User: The target is a cyanobacterial anti-sigma regulatory factor.

Target sequence: MRQRHLRVQSDLSVLTQIQRWFEDFCCQQKPLSVWSEDRRYCLKLAIAEGFSNAVRHAHRGRPLDTPIDLALLLYDDRLEIRIWDYGEPFDPETLEEPKPGTLRQGGYGWFLLRRLSDRVVYERCRDNRNCLIIEQGLDEQITKWEDFFKDE

Starting minibinder: MDIKELAESLIKNSNKGNKQYAIGLVDLLIQVKDVLNNVKNKKLKKEILEYGKDYGKEYEKFFKETGDTKASEAVKKLADEVFKPFKKQ

Folding the sequences together gives this model.
């Protein structure tokens, strides 16, 4: 398993650094370097949404120097992107999916993440952190996303 | 006004405690715009556009709720200009 870790402050200004870190890893790992541009851009946006949620929502009211840890974990069959925060426990599976084209009522980022990747989980860790886990298979097209947007 | 000028205006007009959020929003909107310009799938592009618009509105609200009215107005102008090329897609 190949992996890369990054620790940043709870500061939206570092998003460009995080995106370069992700792109560098993808370029250096052979299974990832052949991904379509659409897939890479989808995961860049997923990282942006996950990081923004950690800063804006989970760490609201916390000091700027509250750490956010990120990890990229490359398995034989998938990439996992992990983002840890110190927010309160939250179960996004209780959210109602917003309809396309309507104003977001909260939780829209969760449903977008589920569309941009094969699987997304937000779980409570034993060390008083939450962990967002974004999973994307190496060999598949964006089949889940395509099935979701099919005409009725 | 172009996107660079609007972004500089947002950062300049934001309160000191909010400058990190202003910078982060500018970076996020630029990344959303880049994705919209490069993603080929039409249904995915539409979804990303709605996300970007909603995200801009959330920041408008955030700046307004924290008393940063000039930044809130600047966010609206910036988001409108960023997404202007994609309104009909």
């Amino acid at each position: 398993m190949r992996q890369r870790h990054l620790r940043v402050q709870s500061d939206l200004s570092v998003l460009t650094q995080i995106q370069r870190w992700f792109e560098d890893f993808c370029c250096q790992q052979k299974p990832l370097s052949v991904w379509s541009e659409d897939r890479r851009y989808c995961l860049k946006l997923a990282i942006a949404e996950g990081f923004s949620n950690a800063v804006r929502h989970a760490h609201r009211g916390r000091p700027l120097d509250t750490p956010i840890d990120l990890a990229l974990l490359l398995y034989d069959d998938r990439l996992e992107i992990r983002i840890w925060d110190y927010g309160e426990p939250f179960d996004p599976e209780t959210l109602e999916e917003p309809k396309p084209g309507t104003l977001r009522q909260g939780g829209y980022g969760w449903f977008l993440l589920r569309r941009l990747s094969d699987r997304v989980v937000y779980e409570r860790c034993r060390d008083n952190r939450n962990c967002l886990i974004i999973e994307q298979g190496l060999d598949e097209q964006i089949t889940k996303w395509e099935d979701f947007f099919k005409d009725e | 006004m172009d996107i660079k000028e609007l972004a500089e205006s947002l950062i300049k007009n934001s309160n000191k405690g909010n400058k990190q959020y202003a910078i982060g929003l500018v970076d996020l909107l630029i990344q959303v715009k880049d994705v919209l310009n490069n993603v080929k799938n039409k249904k995915l592009k539409k979804e990303i556009l709605e996300y970007g618009k909603d995200y801009g509105k959330e920041y408008e609200k955030f700046f307004k709720e924290t008393g940063d009215t000039k930044a809130s107005e600047a966010v609206k102008k910036l988001a409108d200009e960023v997404f202007k090329p994609f309104k009909k897609q």

Model: Every structure and outcome discussed here is computed, and none is measured in an experiment.

User: What do Q31W and E47W do to the starting binder?

Model: The pair is predicted to be neutral. Binder Trp31 gives up glutamine's hydrogen bond to target Gln19 but reaches Lys44, Leu45 and Ala48. Binder Trp47 trades a salt bridge with target Arg115 for added contact with Leu112 and Phe148. New packing may offset the lost polar bonds. The starting design remains the reference, the best so far, on which each trial builds.

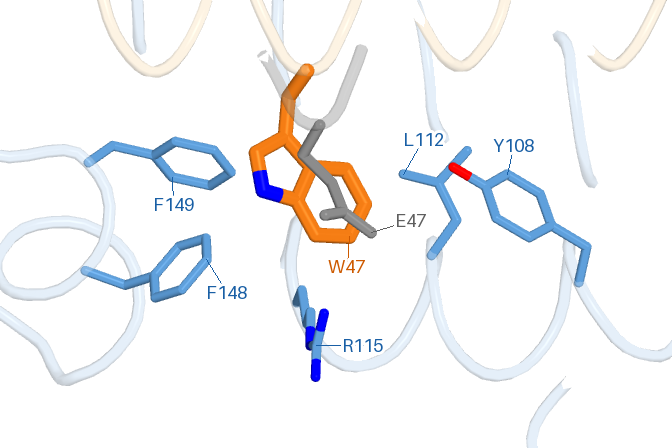
E47W near target Leu112, Arg115, Phe148 and Phe149, with the old side chain gray, the new one orange and target residues blue. The close-ups each come from a single predicted structure, whose polar contacts are dashed; the text follows the consensus of the predictions, so the two can differ.

User: How about Q20R with G56A?

Model: This variant ranks about the same, and neither mutation is kept. Binder Arg20 rests against target Leu64 as glutamine does, while binder position 56 has no lasting target contact as glycine or alanine. Elsewhere, binder Gln31 loses its hydrogen bond to target Gln19 without evident cost.

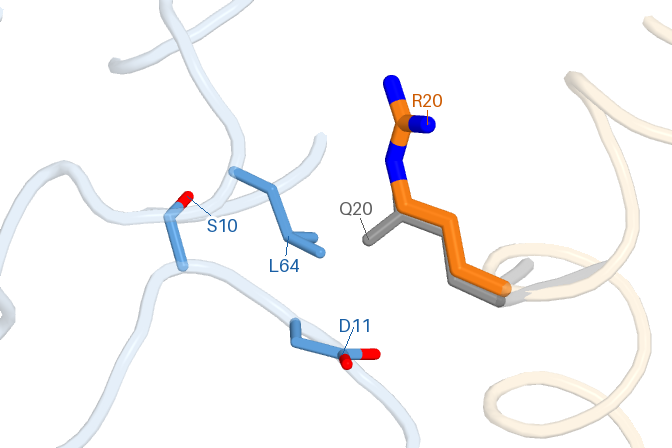
Q20R beside target Ser10, Asp11 and Leu64.

User: What happens with G24A and Y51F?

Model: Predicted affinity is lower, so both are dropped. In the reference, binder Tyr51 lies against target Leu45, Tyr108 and Leu112 and hydrogen-bonds to Glu49, while binder Gly24 grazes target Leu12 and Ser13. The variant cannot be placed reliably on the target. Removing the hydroxyl could leave Glu49 without a partner, or the added methyl could crowd the interface; this trial cannot separate the two.

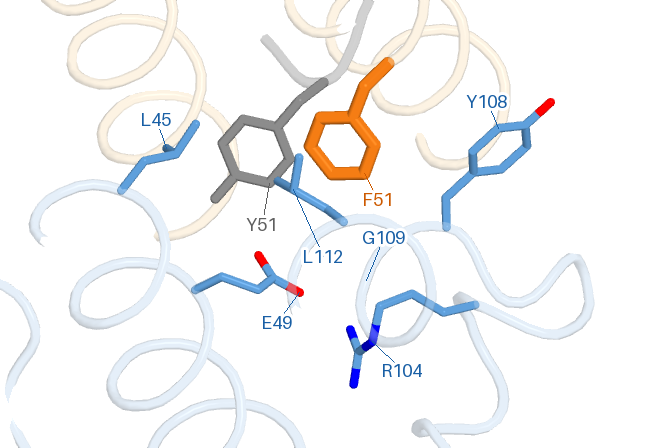
Y51F among target Leu45, Glu49, Tyr108 and Leu112.

User: And I23V together with K43E?

Model: Predicted affinity is essentially unchanged, and the reference stays. The shorter binder Val23 only brushes target Ser13, where isoleucine packs. Binder Glu43 loses lysine's contact with target Phe149 and its salt bridge to Asp151, which suggests that these interactions contribute little here.

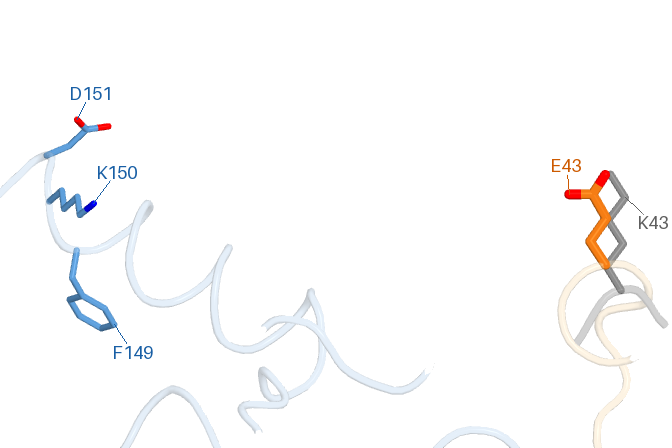
K43E near target Phe149, Lys150 and Asp151.

User: What does Q20R do alone?

Model: It is predicted to be neutral and is not retained. Binder Arg20 keeps the contact with target Leu64 and adds one with Asp11. Although arginine and aspartate carry opposite charges, no salt bridge appears between them.

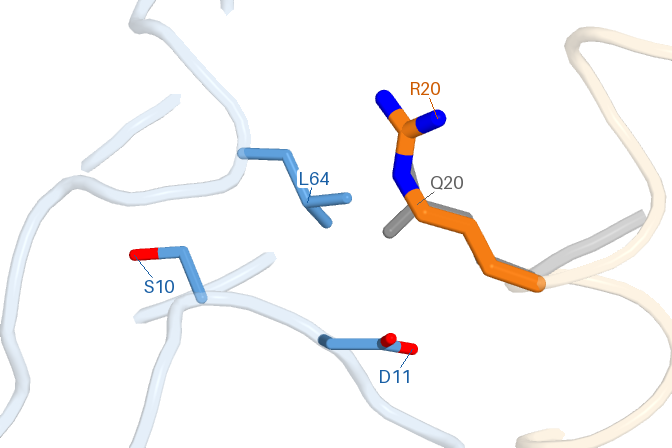
Q20R with target Ser10, Asp11 and Leu64.

User: What about D34E and E58D?

Model: The ranking hardly moves, so the reference stands. The longer binder Glu34 packs against target Tyr41 and forms a salt bridge with Lys44, both only grazed by aspartate. Binder position 58 stays marginal with either acid. Hydrogen bonds to target Thr16 and Gln19 disappear elsewhere, perhaps cancelling the gain.

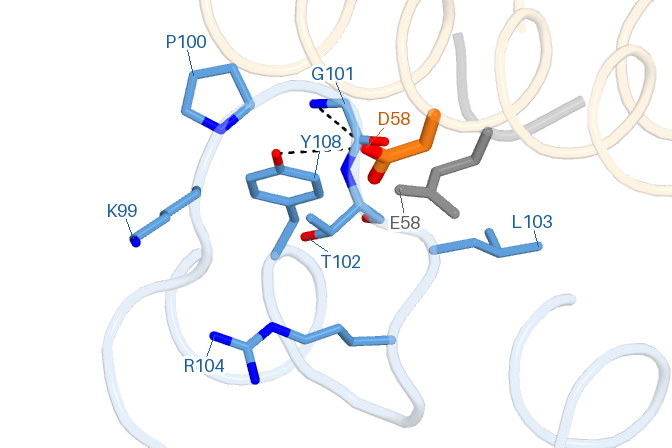
E58D near target Pro100, Gly101, Leu103 and Arg104.

User: How does K43H fare?

Model: It ranks level with the reference and is set aside. Binder His43 still leans on target Phe149 but lacks the salt bridge to Asp151, again suggesting that this charge pair is dispensable.

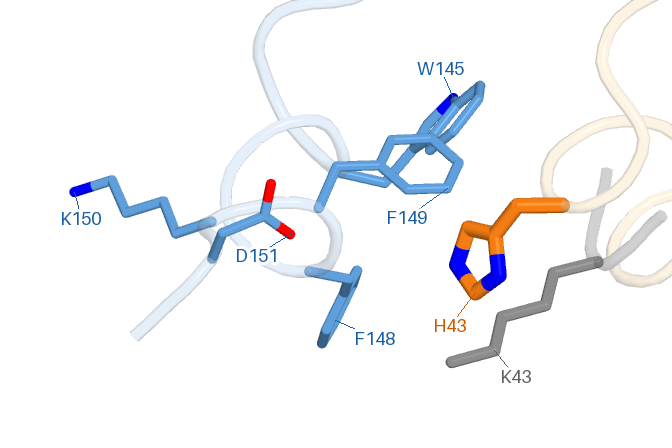
K43H beside target Phe148, Phe149 and Asp151.

User: What is the effect of Q20P?

Model: The mutation is predicted to be neutral and is not adopted. Binder Pro20 loses glutamine's contact with target Leu64 and finds no steady replacement. Proline often disrupts helices, but it seems tolerated at this spot in the binder's second helix.

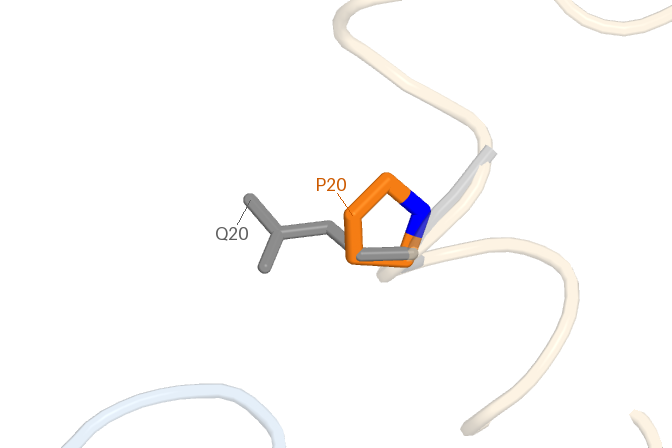
Q20P, with the old binder laid onto the new pose and no target residue close enough to draw.

User: And Y51N?

Model: This one is predicted to be deleterious, so Tyr51 stays in the binder's third helix. No trustworthy pose emerges, leaving the new contacts unknown. Asparagine can form hydrogen bonds, but it is probably too short to reach target Glu49 while covering Leu45 and Leu112 as tyrosine does.

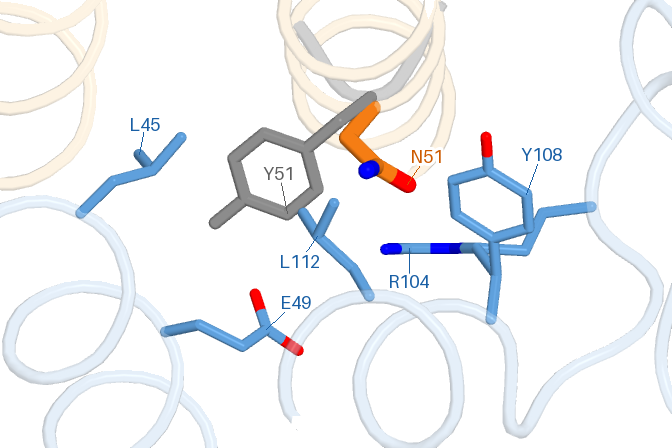
Y51N laid onto the earlier design's pose, near target Leu45, Glu49, Tyr108 and Leu112.

User: What comes of K43V?

Model: Predicted affinity stays about the same, and the reference is unchanged. Binder Val43 keeps the contact with target Phe149, the salt bridge to Asp151 goes, and the pose shifts. In this background the position accepts very different side chains.

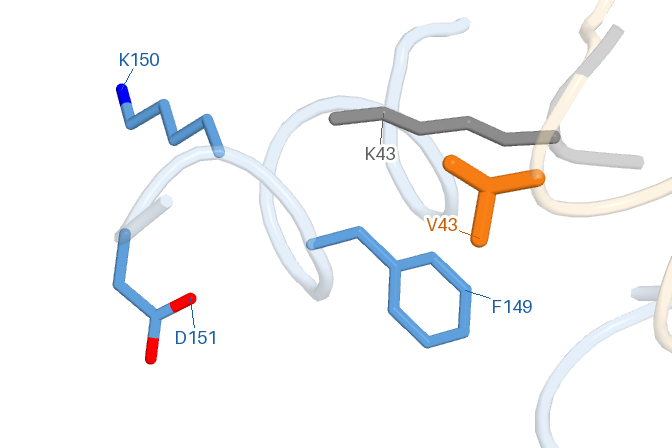
K43V next to target Phe149, Lys150 and Asp151.

User: How does K40R compare?

Model: It ranks about equally and is not kept. Binder Lys40, in the loop between the second and third helices, hydrogen-bonds through its backbone to target Asp38. Arg40 only skims that residue, so keeping the positive charge does not preserve the bond, though its loss has no clear cost.

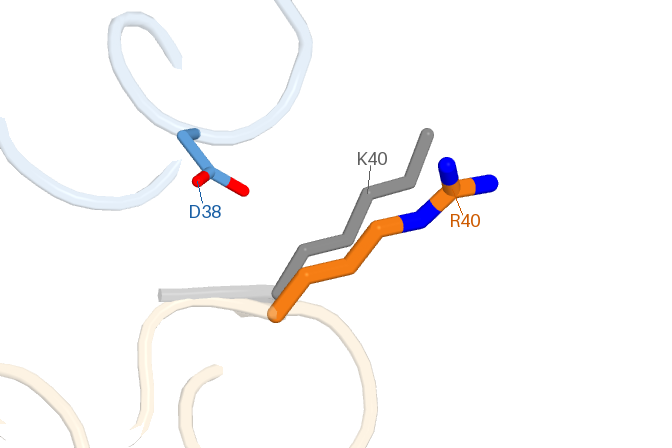
K40R beside target Asp38.

User: What about V35A?

Model: Predicted affinity is higher, and this variant becomes the reference. Binder position 35, on the second helix, touches target Tyr41 as either valine or alanine. With alanine, binder Asp34 and Asn38 both gain hydrogen bonds to that tyrosine, and Asp34 forms a salt bridge with target Lys44. The smaller side chain plausibly lets the helix settle around the ring, so that its neighbors can engage.

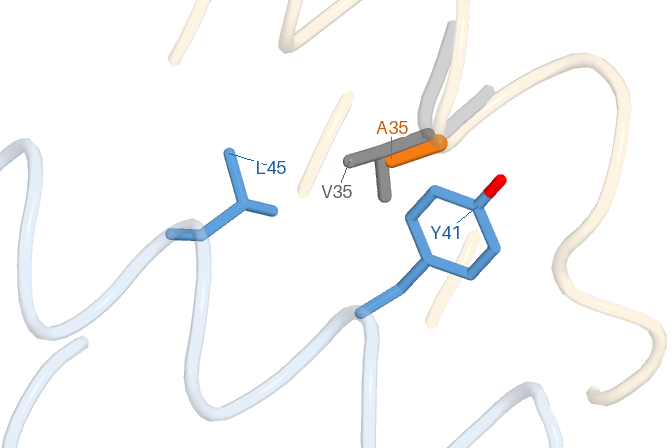
V35A near target Tyr41 and Leu45.

User: What does E50I do on that background?

Model: It is predicted to be beneficial and joins V35A in the reference. On the binder's third helix, Glu50 scarcely reaches target Tyr108, whereas Ile50 packs against both Leu103 and Tyr108. A branched hydrocarbon probably suits these largely nonpolar side chains better than a carboxylate. The gain comes even though binder Asp34 loses its salt bridge to target Lys44 and binder Tyr55 its hydrogen bond to target Arg56.

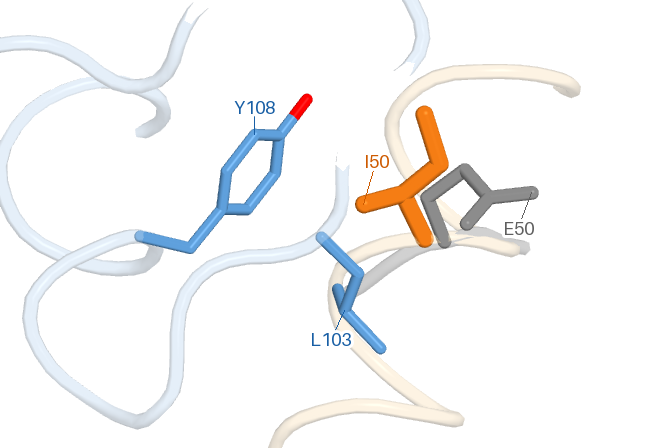
E50I with target Leu103 and Tyr108.

User: And D34Q?

Model: The variant ranks worse, so aspartate stays. Binder Asp34 lies against target Tyr41 and hydrogen-bonds to it, while Gln34 makes only glancing contact. A carboxylate may be the better partner for this part of the target, which would fit the earlier neutral pair containing Glu34.

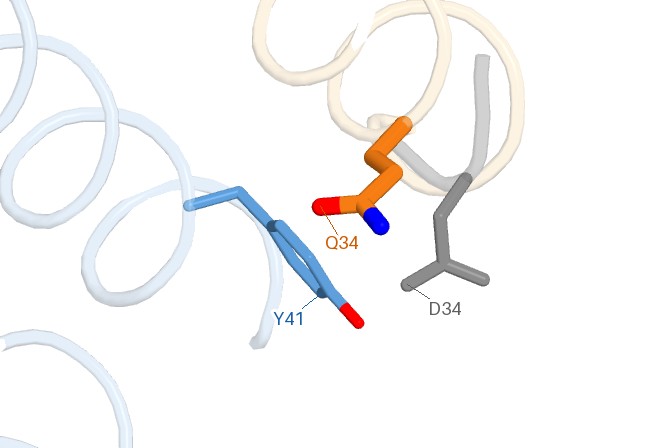
D34Q beside target Tyr41.

User: What happens with K43L and D54H?

Model: Together they are predicted to be deleterious and are discarded. In the current reference, binder Lys43 hydrogen-bonds to the backbone of target Phe148. Leu43 loses that bond, keeping contact with target Phe149 and meeting the charged Lys150 and Glu152. Binder His54 packs against target Tyr108, where aspartate loosely borders the stretch from Leu103 to Tyr108. The earlier tolerance at position 43 casts suspicion on D54H, but the background has changed and neither mutation is isolated.

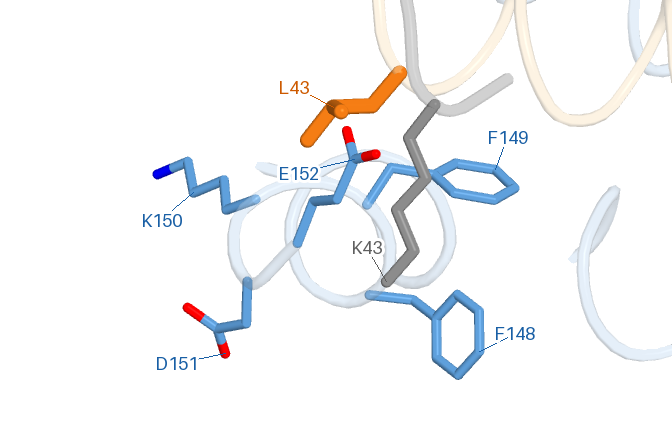
K43L near target Phe148, Phe149, Lys150 and Glu152.

User: How about Q31T with I50E?

Model: Predicted affinity is lower, and the reference holds. Binder Thr31 leaves target Leu15 and Gln19 for Leu45 and Ala48, losing glutamine's hydrogen bond. Binder Glu50 gives up the packing against target Leu103 and Tyr108. Undoing a favorable mutation likely explains at least part of the decline, and threonine's own effect is unknown.

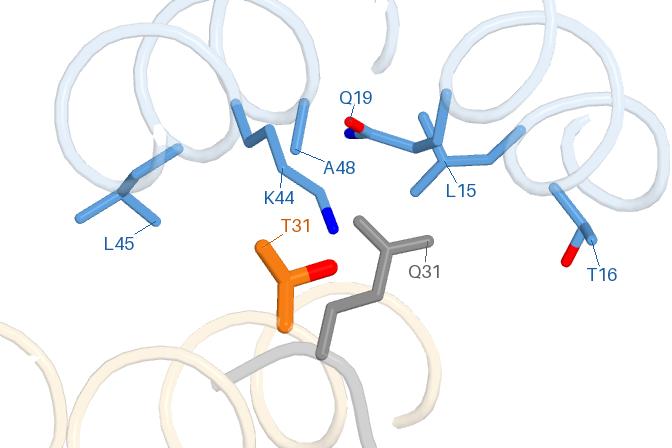
Q31T among target Leu15, Gln19, Leu45 and Ala48.

User: What do Q31L and Y55N do?

Model: The pair ranks far better and is carried into the reference. Binder Leu31 exchanges glutamine's contacts with target Leu15 and Gln19 for packing against Tyr41, Lys44 and Leu45. Binder Asn55 has no steady target contact, whereas tyrosine hydrogen-bonds to target Ser52. Binder Tyr51 also regains contact with target Leu45. Leucine plausibly fits the nonpolar surface formed by a ring, a lysine's hydrocarbon stem and another leucine. Removing the bulky Tyr55 might also help the third helix settle, so neither mutation can take the credit alone.

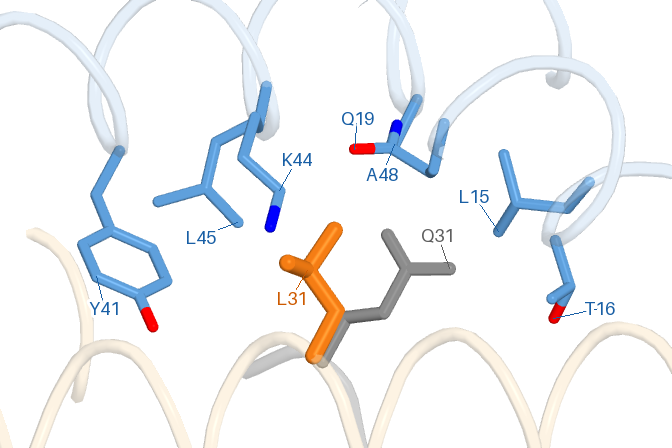
Q31L among target Gln19, Tyr41, Lys44 and Leu45.

User: Which design is best overall?

Model: The one carrying Q31L, V35A, E50I and Y55N. It ranks far better than the start, and its interface is predicted with confidence.

Its sequence: MDIKELAESLIKNSNKGNKQYAIGLVDLLILVKDALNNVKNKKLKKEILIYGKDNGKEYEKFFKETGDTKASEAVKKLADEVFKPFKKQ

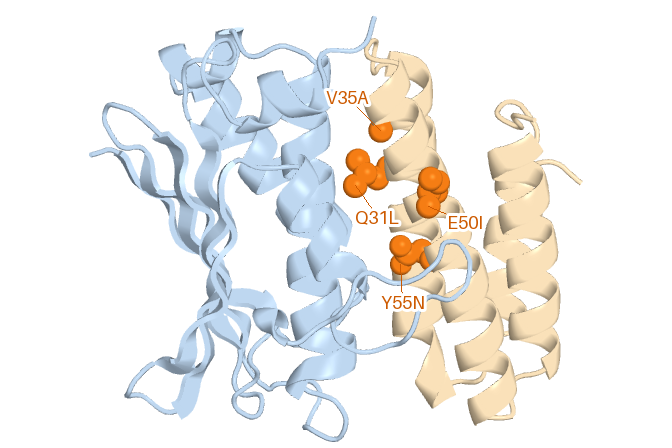
The whole final complex, with the target pale blue, the binder pale orange and side chains that differ from the start as orange spheres.

User: What does this target want from a binder?

Model: The predictions favor two binder helices meeting the target helix that bears Tyr41, Lys44, Leu45 and Glu49. On the binder's second helix, they favor a small residue at 35 and aspartate over glutamine at 34, both against target Tyr41. Leucine at 31 is favored in combination with asparagine at 55.

On the third helix, they favor tyrosine at 51, its ring against target Leu45 and Leu112 and its hydroxyl bonded to Glu49. Isoleucine is preferred to glutamate at 50, although it is not among the steady contacts in the final model. Around this core, binder Leu44 covers target Cys42, Trp145 and Phe149, binder Tyr21 and Tyr59 meet target Leu12 and Arg56, and binder Glu47 and Glu58 form salt bridges with target Arg115 and Arg56, respectively. No trial isolates their contributions.

The substitutions tried at binder positions 20, 40 and 43 offer no predicted gain. The predictions argue against shrinking Tyr51 to asparagine, restoring valine at 35 or glutamate at 50, and placing glutamine at 34, as well as against pairing G24A with Y51F or K43L with D54H.